Biochemist: The target is a bacterial GCN5 N-acetyltransferase, with this sequence: MNFVFPHPLDTPRLRLRTFREEDAAPLFAMMSDPEVMRYWNTPPWTTPAQAREAILRDSQALADGEYLNLAIERREDGQLLGSCILFHFEKGSRRAELGYCLARAAQGRGYMGEALRRLLAFAFDEIDLNRLEAEIDPRNRPSAASLERLGFRQEGLLAQRWIVSGEVSDSALYGLLAEHWRNR

The starting design is a 71-residue minibinder: SRRLEELARRIRSLRALIKLLRELLAEDDEEPSYPPEDRALFEEMLERFERELEEAIAAYEEEARREAEAR

Backbone model:
Amino acid sequence: MNFVFPHPLDTPRLRLRTFREEDAAPLFAMMSDPEVMRYWNTPPWTTPAQAREAILRDSQALADGEYLNLAIERREDGQLLGSCILFHFEKGSRRAELGYCLARAAQGRGYMGEALRRLLAFAFDEIDLNRLEAEIDPRNRPSAASLERLGFRQEGLLAQRWIVSGEVSDSALYGLLAEHWRNR
Amino acid sequence: SRRLEELARRIRSLRALIKLLRELLAEDDEEPSYPPEDRALFEEMLERFERELEEAIAAYEEEARREAEAR
């Protein structure tokens, strides 16, 4: 996927920007929190080096057009609230997958919906994707509600798709078309 | 020109923020989604950005007129 990310994506309260070295500590705090990672398909991080390594990988992936991982920063105080990502680009089909995560303290304030509306506008209106997909644990009701409010619809269920630390879980598959986004 | 390009970028940015604010407020109208203080912030920002948009459009039109007259 050949696109340019020339400047941050702004919302009333948030700035979606690329990660930088100084984000490593708060990123590790978020990704090492078991409650934040409860429905994630990988275990919580255990070493601060994992955050630094992830930020370096994200920078290379953006340069290569592989994926775009964005820090969700609160504009008022510069605090890292979470992340959102566009990945698994399929250029010929104009399709990608999205993912997102909020730090525990940032939940319950409508930040994720605000961030995702801006990311969807970028994906559909600026880089001209036709379809976005999301995969979530169906037990993650807040995430399901957020996707549904944005216009995503559940299109499938994959039974026992993940085994993480011995726990088996399903995946719910959600999709959203550009036509439905634009006619909202 | 550089000045016109800067104003055009500002106009596009303001329009995008205004559209987003309207969507957030509409969502809250349908089903309460935000604390009252955050809703009040959105309402205040929407009014401010609408005024700033009017000013930016006016500035763009004035600069375009000046550049046309200088030709």

How does it sit?

Structural biologist: Every structure and binding verdict here comes from computation, not experiment. The binder's Leu17, Leu20, Leu21 and Leu24 on helix 1, with Phe42 and Met45 on helix 2, gather around a target loop at Pro12. Its Glu23, Glu27 and Asp38 pair with target arginines, while its loop residues Tyr34 and Pro35 lie against the target's Gly110 and Arg109. This design is our first reference, meaning the best so far.

Biochemist: What does the swap L17V do?

Structural biologist: Predicted binding is weaker. Leu17 rests on the target's Thr11, and with valine there is no reliable pose to inspect. Valine's branching next to the backbone suits helices poorly, which may be the cost.

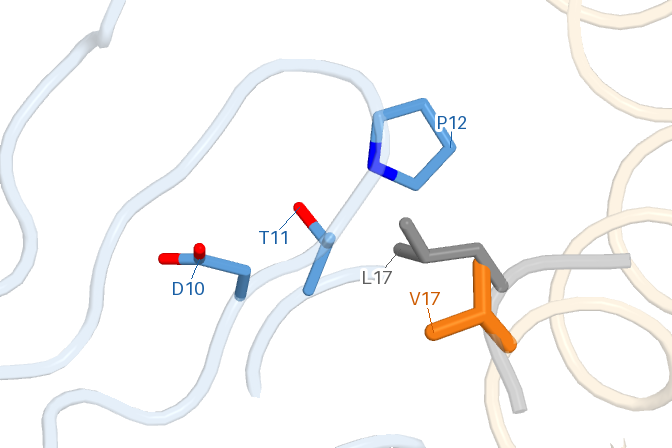
L17V near the target's Asp10, Thr11 and Pro12, with the old side chain gray, the new one orange and target residues blue. Throughout, dashed lines are the polar contacts of just the one model drawn; some don't hold up in repeat predictions, and the text doesn't count them.

Biochemist: And F42Y?

Structural biologist: That design is expected to be a weaker binder. Phe42 lies against the target's Pro12 and Arg13, whereas the tyrosine version cannot be placed with confidence. Its added hydroxyl may lack room or a partner.

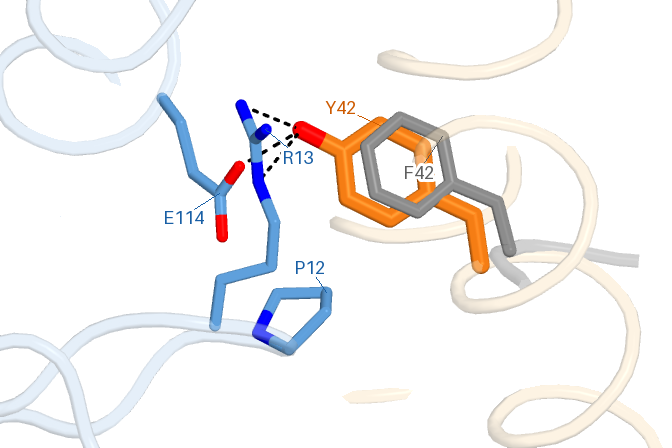
F42Y beside the target's Pro12, Arg13 and Glu114.

Biochemist: What about D38E?

Structural biologist: The modelled interaction gets weaker. Asp38 touches the target's Arg13 and forms salt bridges with it and Arg109. Glutamate keeps the charge but leaves the pose uncertain, so its extra carbon perhaps misplaces the carboxylate.

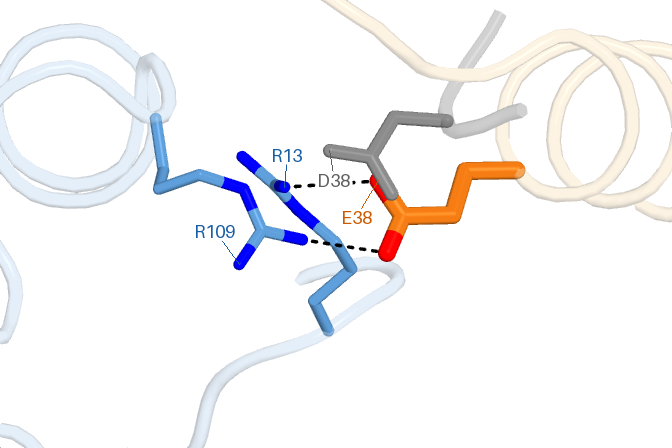
D38E with the target's Arg13 and Arg109.

Biochemist: How does L24A fare?

Structural biologist: It is predicted to be severely damaging. Leu24 covers the target's Pro12 and Glu114, and no convincing arrangement emerges with alanine. A lone methyl group probably leaves a gap in the interface.

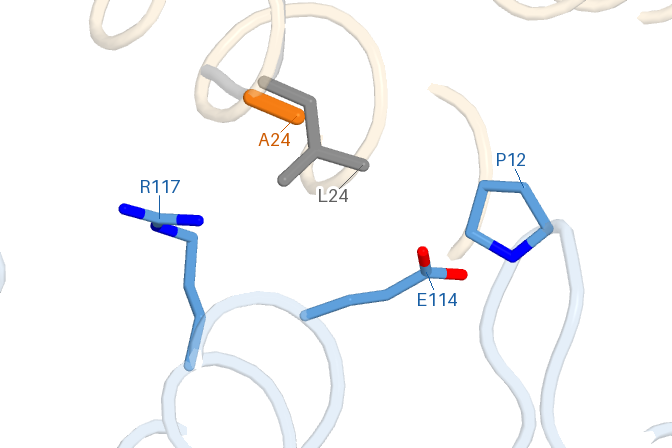
L24A near the target's Pro12, Glu114 and Arg117.

Biochemist: Suppose D38E comes with F42W.

Structural biologist: Predicted binding is much weaker. Both original residues meet the target's Arg13, and this design has no dependable pose. Since the drop exceeds that of D38E alone, tryptophan seems to add harm, possibly through bulk.

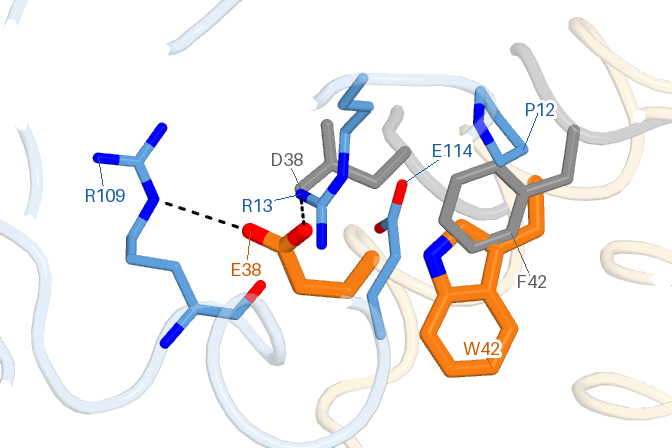
D38E and F42W among the target's Pro12, Arg13, Arg109 and Glu114.

Biochemist: What happens with E23D?

Structural biologist: It is predicted to be tolerated, with essentially no change. Aspartate preserves Glu23's salt bridge to the target's Arg184 and also touches Arg117, suggesting that either acid can serve. The reference keeps glutamate.

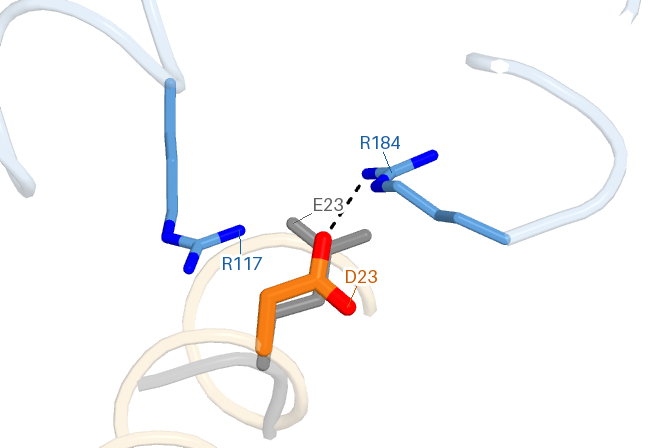
E23D with the target's Arg117 and Arg184.

Biochemist: And D38E with F42S?

Structural biologist: We expect a weaker binder, and its placement is unclear. Small, polar serine is unlikely to cover the target's Pro12 and Arg13 as phenylalanine does, but D38E is already unfavorable alone, so serine's share is unknown.

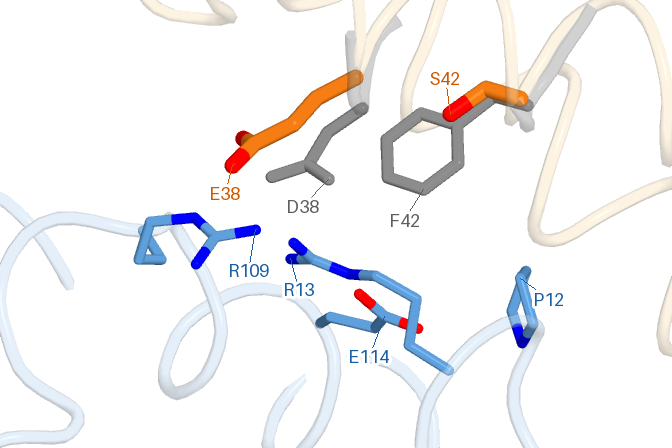
D38E and F42S, laid onto the earlier design's pose, with the target's Pro12, Arg13, Arg109 and Glu114.

Biochemist: What about E37W plus L41Q?

Structural biologist: The pair is predicted to be damaging. On helix 2, Glu37 has no lasting target contact and Leu41 only grazes the target's Arg13. The new pose is unresolved, and those sparse contacts neither explain the loss nor single out either swap.

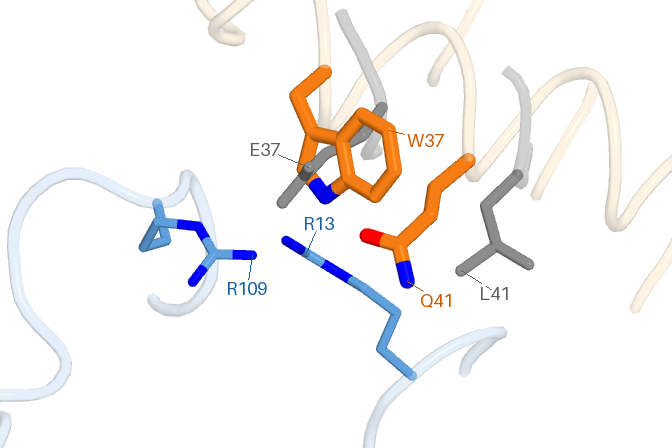
E37W and L41Q near the target's Arg13 and Arg109.

Biochemist: How does K19R fare?

Structural biologist: Predicted binding is stronger. Lys19, on helix 1, sits near the target's Arg184, another positive charge. Arginine keeps that charge but now lies against Arg184, and the binder's Glu23 gains close contact with Arg117 and Arg184. Flat guanidinium groups can stack despite their like charges, which may apply here. This becomes the reference.

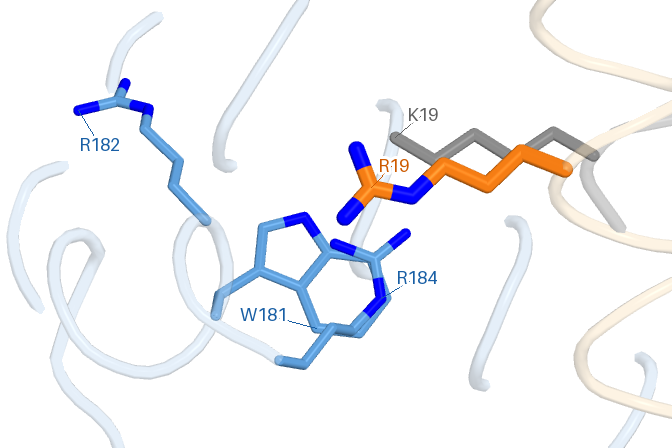
K19R beside the target's Trp181, Arg182 and Arg184.

Biochemist: What does L17Q do on top of that?

Structural biologist: The modelled interaction gets stronger. In the current reference, Leu17 merely brushes the target's Asp10, and glutamine makes no persistent contact, so contacts don't explain the gain. Unlike valine, glutamine sits comfortably in helices, and it may handle exposure to water better than leucine. The reference now carries K19R and L17Q.

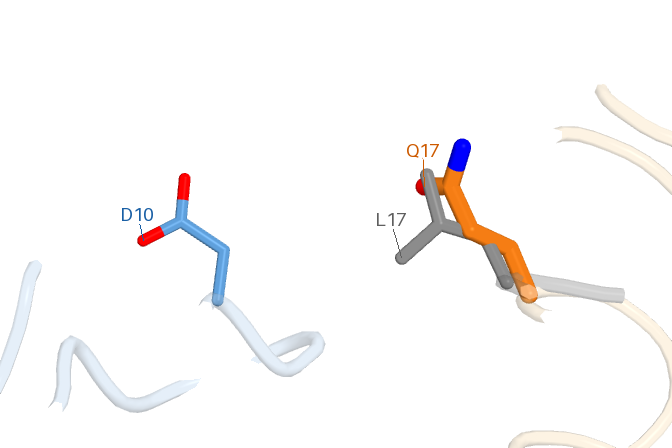
L17Q near the target's Asp10.

Biochemist: And R19E?

Structural biologist: That design is expected to be a far weaker binder. Charge alone would favor an acid beside the target's Arg184, yet with glutamate in place of the arginine that leans on it, no trustworthy pose remains.

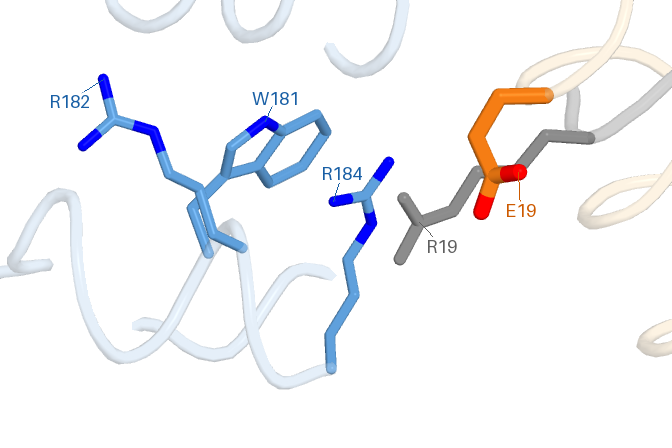
R19E with the target's Trp181, Arg182 and Arg184.

Biochemist: What about R19Q?

Structural biologist: Predicted binding is weaker. Glutamine removes the like charge but only skims the target's Arg184. Arginine's fuller contact appears to be worth more than any repulsion it brings.

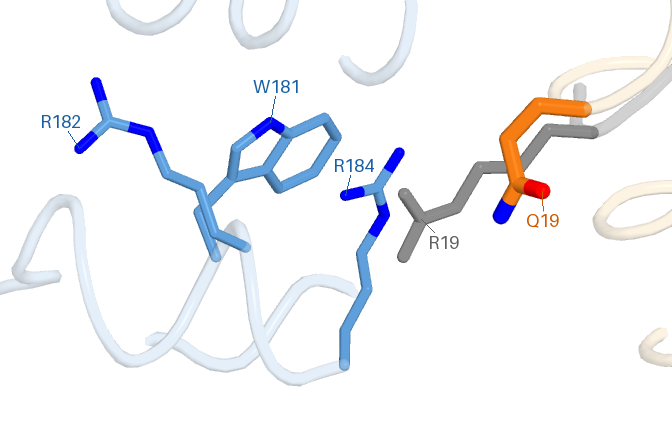
R19Q alongside the target's Trp181, Arg182 and Arg184.

Biochemist: And R19D?

Structural biologist: The modelled interaction gets much weaker. Aspartate loses the contact with the target's Arg184 and finds no stable substitute. Both acids fare worse than glutamine, perhaps because they repel the binder's own Glu23, one helical turn away. Arg19 stays.

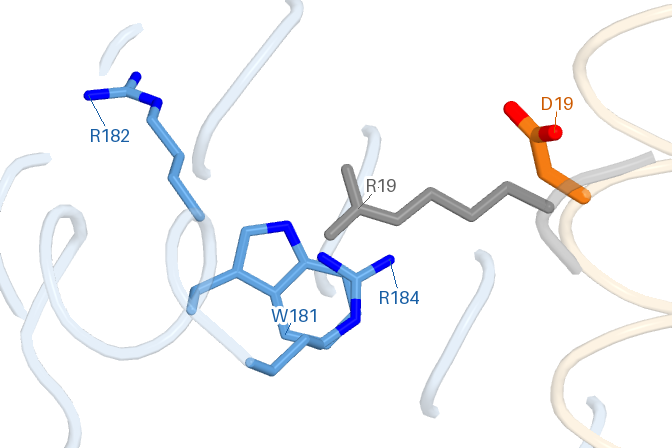
R19D near the target's Trp181, Arg182 and Arg184.

Biochemist: What happens with L20I and F42L together?

Structural biologist: The pair is predicted to be highly advantageous. Leu20 touches the target's Thr11, Pro12 and Arg117, whereas Ile20 meets Glu114 and Arg117. Leu42 keeps phenylalanine's contact with Arg13 but gives up Pro12.

Elsewhere, the binder's Gln17 reaches Pro12, and its Tyr34 and Pro35 settle against Arg109. Its Leu24 leaves Pro12, while Tyr34 and Asp38 no longer rest on Arg13. The binder seems to reseat itself, though this design alone cannot divide the credit. Both swaps enter the reference.

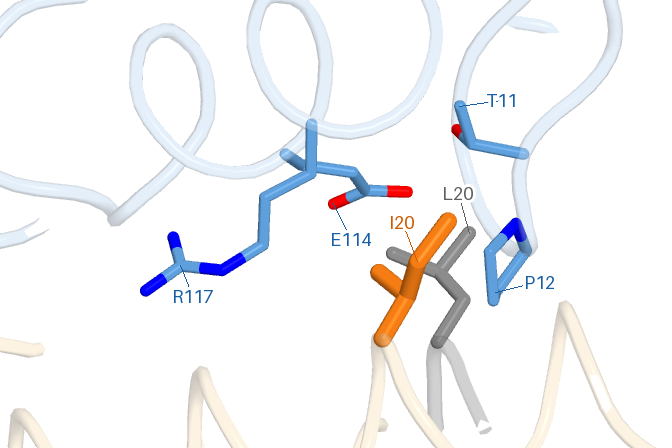
L20I among the target's Thr11, Pro12, Glu114 and Arg117.

Biochemist: And L42F, with Ile20 kept?

Structural biologist: Predicted binding is far weaker. Either side chain touches the target's Arg13, but with phenylalanine the binder's Leu24, Glu27 and Tyr34 lose their packing against Glu114, Arg149 and Arg109, respectively. New contacts, from the binder's Arg9 to the target's His7 and its Ala16 to Arg118, evidently don't compensate. So Leu42 matters alongside Ile20, perhaps because a ring shifts how the helices sit. Isoleucine's own contribution remains unknown.

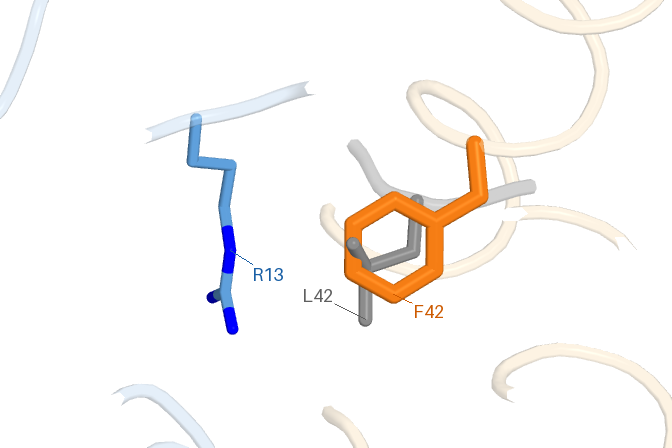
L42F beside the target's Arg13.

Biochemist: Which design is best overall?

Structural biologist: The one carrying L17Q, K19R, L20I and F42L. It has a confidently modelled interface and is expected to be a much stronger binder than the start. Its sequence is: SRRLEELARRIRSLRAQIRILRELLAEDDEEPSYPPEDRALLEEMLERFERELEEAIAAYEEEARREAEAR

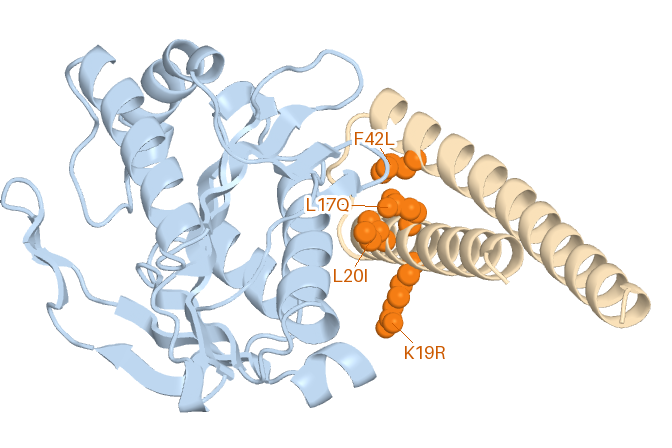
The whole final complex, with the target pale blue, the binder pale orange and side chains that differ from the start as orange spheres.

Biochemist: So what does this target want from a binder?

Structural biologist: The predictions favor a largely nonpolar center bordered by acids. The binder's Leu21, Met45 and Phe49 surround the target's Pro12, joined by Gln17. Ile20 and Leu24 cover the target helix at Glu114, and Leu42 meets Arg13. At the border, the binder's Glu23 pairs with Arg117 and Arg184, Glu27 with Arg117 and Arg149, Glu31 with Arg149, and Asp38 with Arg109, where Tyr34 and Pro35 also rest. Several of these positions are never varied, so only their contacts support them.

Among the swaps, the predictions favor glutamine at 17, arginine at 19, and leucine at 42 together with isoleucine at 20, while 23 accepts either acid. They argue against valine at 17, alanine at 24, glutamate at 38, aromatic rings at 42 and acids at 19, even with a target arginine next door.